Target, a bacterial DUF4160 domain-containing protein: MRLVKEIPHPHYLIQVHEYNGKYLLKITLDNYEQTFKIPVSDVVDLEQFTSRLSHEFWASCLKRFLTMREDYVQLINSQIP

Starting nanobody (VHH): QVQLQESGGGLVQPGGSLRLSCAASGLGSNVPVGGWFRQAPGKEREFVAMILWDSDLTDYADSVKGRFTISRDNGKNTVYLQMDSLKPEDTAVYYCAAVEIKKRSGQPYLQLDSWGQGTQVTVSS

The site combined a target loop (His9 to Tyr12), strand residues including Leu13 and Leu29, the adjacent Asp30, and a helical face running from His55 to Arg69. At the start, the binder's CDR3 lay across the loop and strands and reached Arg69, CDR2 met the helix, and CDR1 touched both regions. Numbering is sequential along each chain, with no antibody scheme. All structures and binding effects here were computed, and none was measured.

## Design 1

V33I/D54E/I101V made the modelled interaction weaker than in the starting parent. Binder Val33 had rested on target Leu62 and Leu66, and Ile101 on His11 and Leu29, while Asp54 had no stable partner. Resizing the hydrophobic residues may have spoiled their fit, but there was no reliable pose to check, and no single mutation can be blamed.

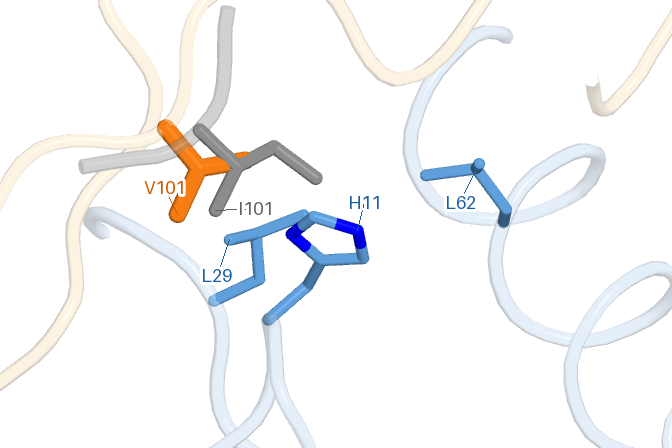
I101V beside target His11, Leu29 and Leu62, with the old side chain gray, the new one orange and target residues blue. The close-ups each come from a single predicted structure, whose polar contacts are dashed; some don't hold up in repeat predictions, and the text doesn't count them.

## Design 2

With I101L/L112I, the modelled interaction got weaker. Both swaps preserved size but moved a branch point, where the parent met target His11 and Leu29 (Ile101) and Arg69 (Leu112). Shape may therefore have mattered, although the variant could not be placed with confidence.

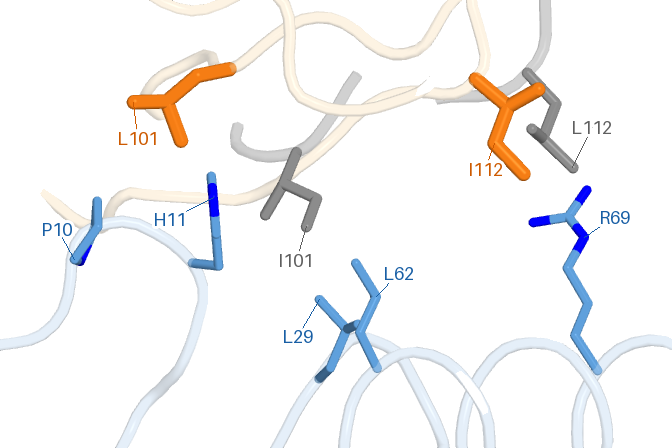
I101L/L112I laid onto the parent's pose near target His11, Leu29 and Arg69.

## Design 3

L52K/P108Q/L112F weakened the modelled interaction. It put a charge where binder Leu52 had touched target Ala59 and Leu62, removed a well-packed CDR3 proline, and added bulk near target Arg69. Any of these could have hurt, and no dependable pose emerged.

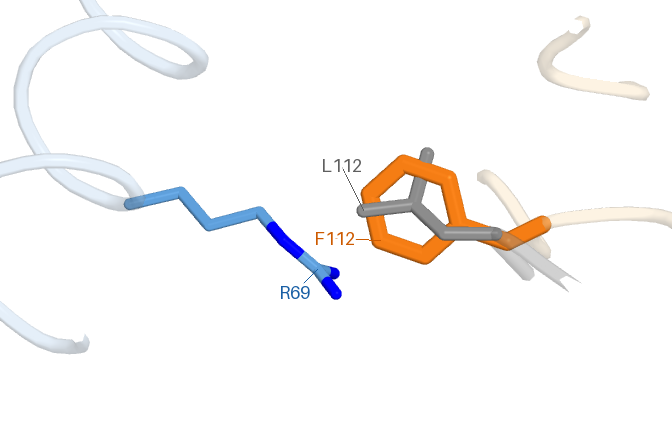
L112F overlaid on the parent's pose beside target Arg69.

## Design 4

D54H alone gave a weaker modelled interaction. Binder Asp54 had made no lasting contact and the variant's placement was uncertain, so the contacts did not explain the loss.

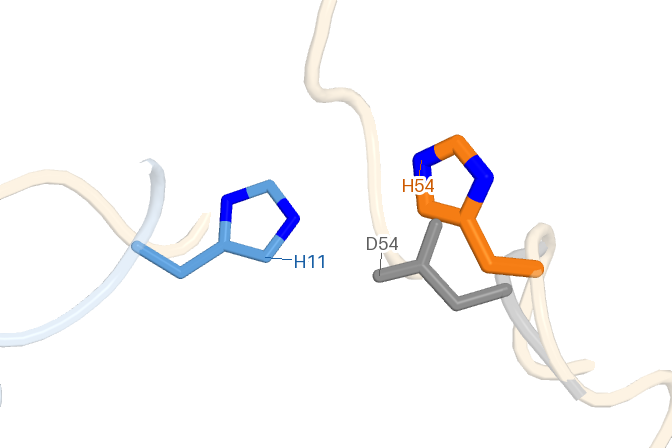
D54H laid onto the parent's pose near target His11.

## Design 5

After P108V, the modelled interaction was weaker. Binder Pro108 had nestled against target Tyr12, Leu13 and Leu29, with a backbone hydrogen bond to Asp30. Valine is also hydrophobic but gave no reliable pose, suggesting that the proline ring helped hold CDR3 in shape.

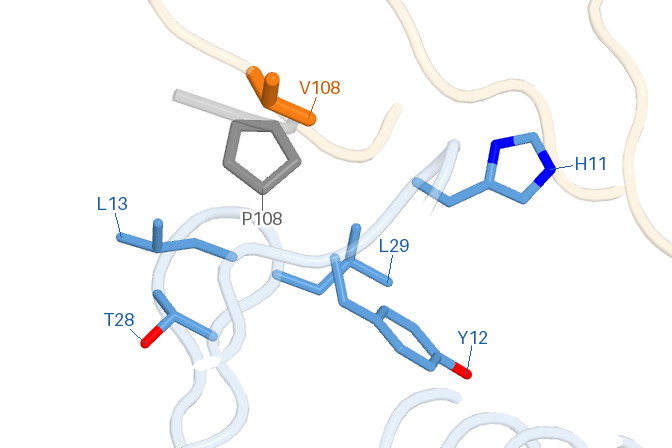
P108V among target Tyr12, Leu13 and Leu29.

## Design 6

L52R left the modelled interaction weaker. The binder's leucine had covered target Ala59 and Leu62, and a charged side chain probably suited that nonpolar patch poorly, especially with target Lys63 nearby. No trustworthy pose was available to confirm this.

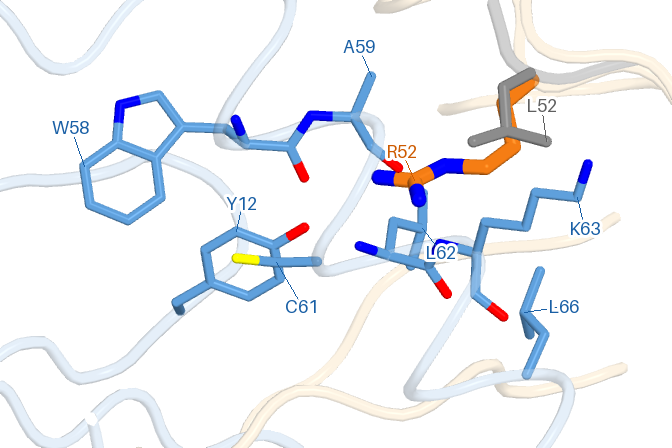
L52R overlaid on the parent's pose near target Ala59, Leu62 and Lys63.

## Design 7

Y109N produced a weaker modelled interaction. The binder's tyrosine had leaned on target Asp30, and the smaller asparagine perhaps offered too little surface, though its placement was unresolved.

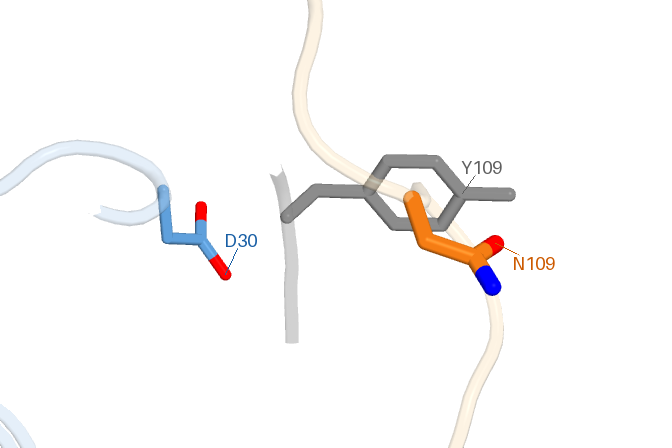
Y109N laid onto the parent's pose beside target Asp30.

## Design 8

L112E made the modelled interaction stronger, and this design became the parent. Binder Leu112 had lain against target Arg69, whereas the glutamate held no steady contact. Instead, binder Asp113 gained a salt bridge to Arg69, and binder Leu57 reached target Ala59. The benefit thus seemed indirect, perhaps because removing the leucine let its neighbour pair with the arginine.

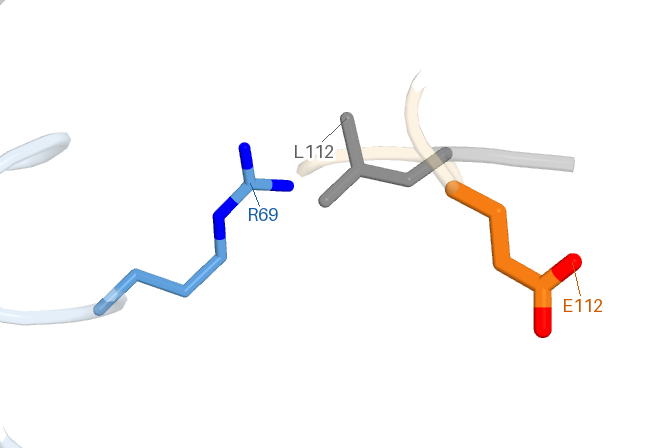
L112E beside target Arg69.

## Design 9

With S55E, the modelled interaction was essentially unchanged, and the mutation was not kept. Neither side chain engaged the target consistently, which fitted the neutral result. Binder Met50 picked up contact with target Lys63 to no evident benefit.

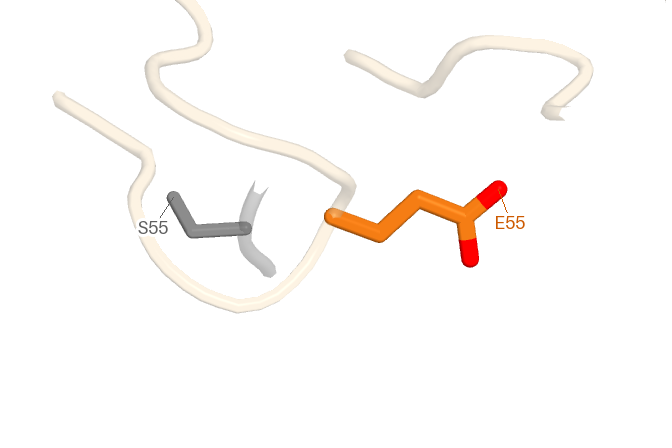
S55E with the parent laid onto the new pose and no target residue close enough to draw.

## Design 10

L110T made the modelled interaction much weaker. Binder Leu110 had sat among target Leu29, Leu66 and Arg69, with its backbone hydrogen-bonded to Asp30. The shorter, more polar threonine probably could not fill this space between strand and helix, and the variant had no convincing pose.

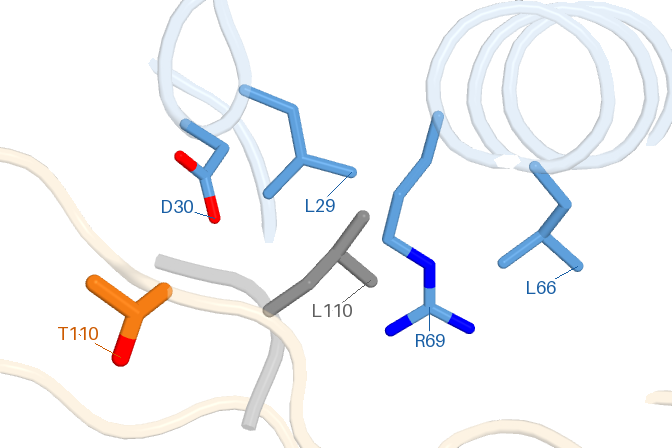
L110T overlaid on the parent's pose among target Leu29, Asp30, Leu66 and Arg69.

## Design 11

Tried on its own, I101L greatly weakened the modelled interaction. The binder's isoleucine had fitted against target His11 and Leu29, while the leucine variant could not be reliably placed. As the two are isomers, the position appeared to need a particular shape as well as hydrophobicity.

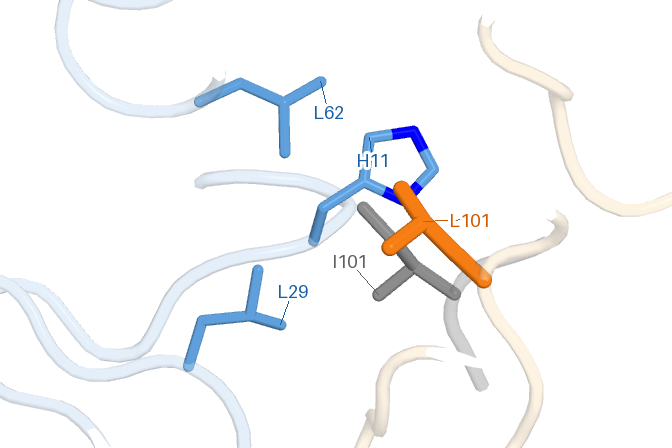
I101L near target His11, Leu29 and Leu62.

## Design 12

N30S/L57V strengthened the modelled interaction, and both mutations were carried forward. Binder Val57 kept the leucine's contacts with target Glu56 and Ala59 and added His55, while Ser30 gave up a glancing touch on target His11. Elsewhere, binder Val99 gained target Leu66, although binder Leu52 and Asp59 lost Leu62 and Lys63, respectively. The compact valine may have sat better on the helix, but neither mutation was tested alone.

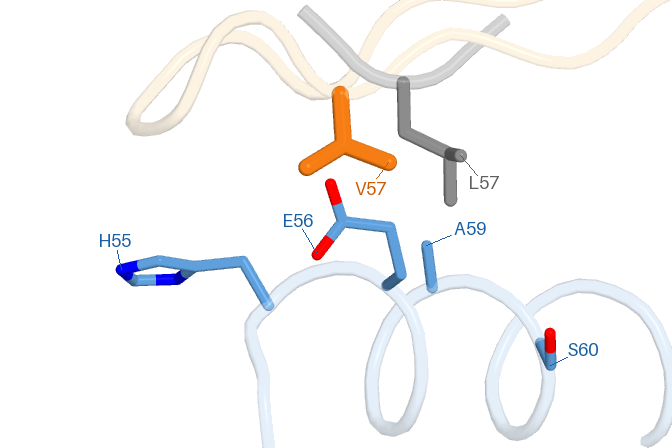
L57V against target His55, Glu56 and Ala59.

## Design 13

Under K103R/Q111P, the modelled interaction became much weaker. Binder Lys103 had hydrogen-bonded to the backbone of target His9 and Tyr12, and arginine bonded to His9 and Pro10 instead. Binder Pro111 retained the backbone bond to target Arg69, and the helix contacts lost in design 12 returned. These changes hardly explained so large a drop, though proline may have strained CDR3.

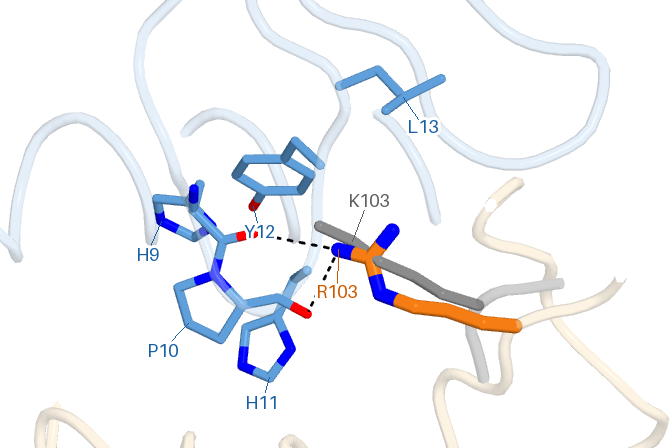
K103R beside target His9, Pro10 and Tyr12.

## Design 14

D54Y/V57K/P108W resulted in a weaker modelled interaction. The pose shifted, and binder Tyr54 reached target His9, His11 and Leu62, but Lys57 kept only Ala59. Binder Trp108 held the backbone bond to target Asp30 while trading Tyr12, Leu13 and Leu29 for Pro10 and His11. Binder Pro32 also left target His11, and Lys103 lost its bond to His9. The new aromatic contacts apparently did not make up for those displaced.

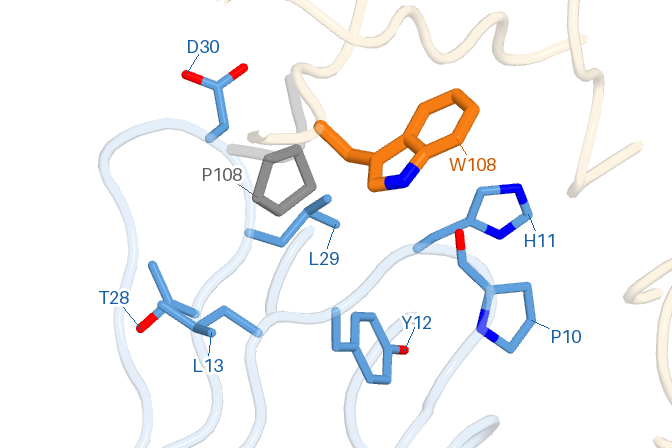
P108W among target Pro10, His11, Tyr12, Leu13, Leu29 and Asp30.

## Design 15

P108H/Y109N sharply weakened the modelled interaction. Binder His108 engaged target Pro10, His11 and Tyr12 but lacked proline's contacts with Leu13 and Leu29, and Asn109 only grazed target Leu29 and Asp30. As with tryptophan at 108, binder Lys103 lost target His9, hinting that larger rings here disturbed the neighbouring hydrogen bond.

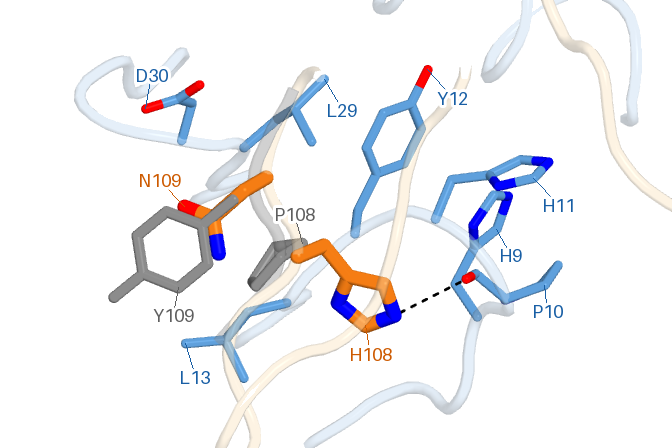
P108H/Y109N near target Pro10, His11, Tyr12, Leu29 and Asp30.

## Design 16

With I101S/G106R, the modelled interaction got far weaker. Binder Ser101 hydrogen-bonded to target His11, and Arg106, replacing a glycine that skimmed target Leu13, formed a salt bridge with Glu6. However, the isoleucine's packing disappeared, as did binder Val99's contact with target Leu66 and Leu110's bond to Asp30. The polar gains were probably poor compensation for that close fit.

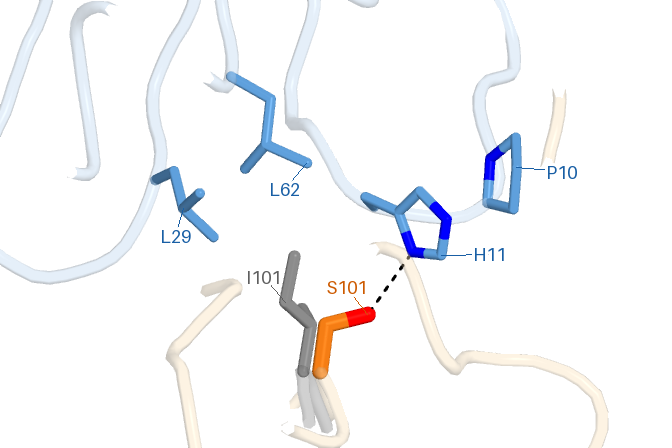
I101S near target His11, Leu29 and Leu62.

## Design 17

D54L/L110I/D113Q made the modelled interaction weaker. Binder residue 54 still only brushed target His11, and Ile110 kept the leucine's partners. The clearest difference was at target Arg69, where binder Asp113's salt bridge became a hydrogen bond from neutral glutamine. Losing the charge was a plausible cause, though it was not isolated.

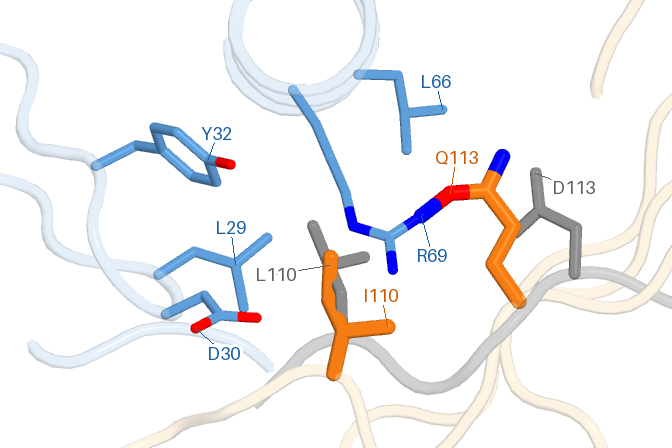
L110I/D113Q beside target Leu29, Asp30 and Arg69.

## Design 18

P32A/L52M/S105G gave a stronger modelled interaction and became the new parent. Binder Met52 spanned target Ala59 and Leu62, where the parent's leucine reached only Ala59, and binder Asp59 regained target Lys63. Binder Ala32 stayed on target His11, and position 105 remained without a steady partner. Flexible, nonpolar methionine may have followed the helix better, but the credit belonged to the set.

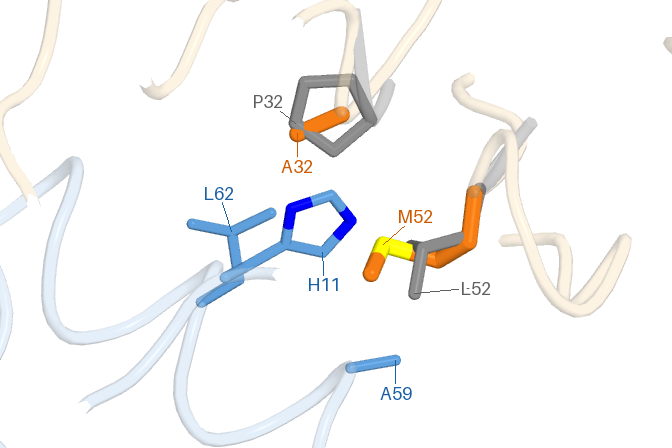
L52M/P32A near target His11, Ala59 and Leu62.

## Design 19

S55E/Q111P/D113P left the modelled interaction much weaker. Binder Ser55 had touched target His55, and glutamate added Trp58, Ala59 and a hydrogen bond to His9. Binder Pro111 kept its backbone bond to target Arg69, but Pro113 could not form the salt bridge. Despite other gains on the helix, binder Ala32, Asp59 and Lys103 lost target His11, Lys63 and His9, respectively. The missing charge pair and a stiffened CDR3 may have outweighed the additions.

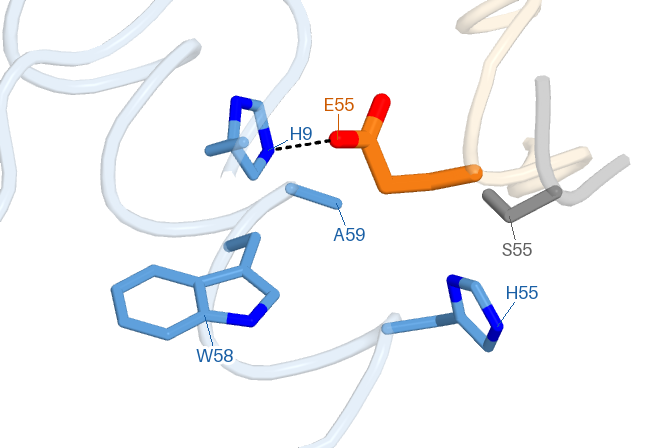
S55E among target His9, His55, Trp58 and Ala59.

## The resulting binder

Design 18 was the best overall, carrying N30S/P32A/L52M/L57V/S105G/L112E. Its modelled interaction was much stronger than that of the starting nanobody, and its interface was predicted with confidence.

Sequence: QVQLQESGGGLVQPGGSLRLSCAASGLGSSVAVGGWFRQAPGKEREFVAMIMWDSDVTDYADSVKGRFTISRDNGKNTVYLQMDSLKPEDTAVYYCAAVEIKKRGGQPYLQEDSWGQGTQVTVSS

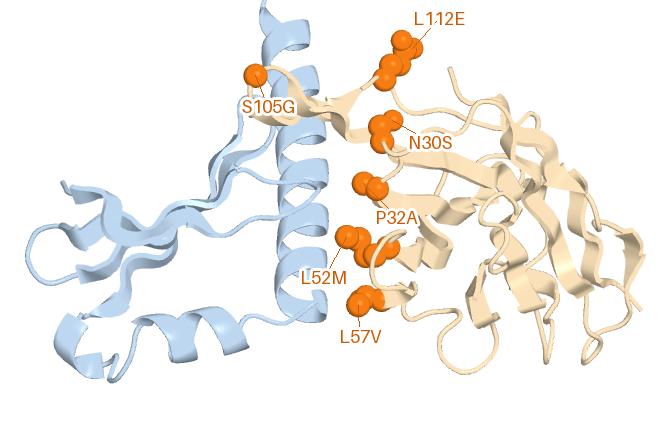
The whole final complex, with the target pale blue, the binder pale orange and side chains that differ from the start as orange spheres.

In the binder's CDR3, the predictions favored precisely shaped nonpolar residues around target Leu29: Ile101, Pro108 and Leu110, the last two also bonding through their backbones to target Asp30. Around this core, they favored binder Tyr109 against Asp30, Lys103 bonding to the backbone of target His9 and Tyr12, and acidic Asp113 paired with target Arg69, with glutamate preferred to leucine at binder position 112.

Along the target helix, the best model used modestly sized hydrophobic side chains: binder Val33, Met50, Met52, Val57 and Val99. Binder Asp59 added a salt bridge to target Lys63.

The predictions disfavored a positive charge at binder position 52, histidine at 54, altered branching at 101, replacing Pro108, and small polar residues at 109 or 110. New prolines at 111 or 113 also looked risky, although they were only tried in combinations. Extra contacts did not improve predicted binding when they came at the expense of the existing CDR3 fit.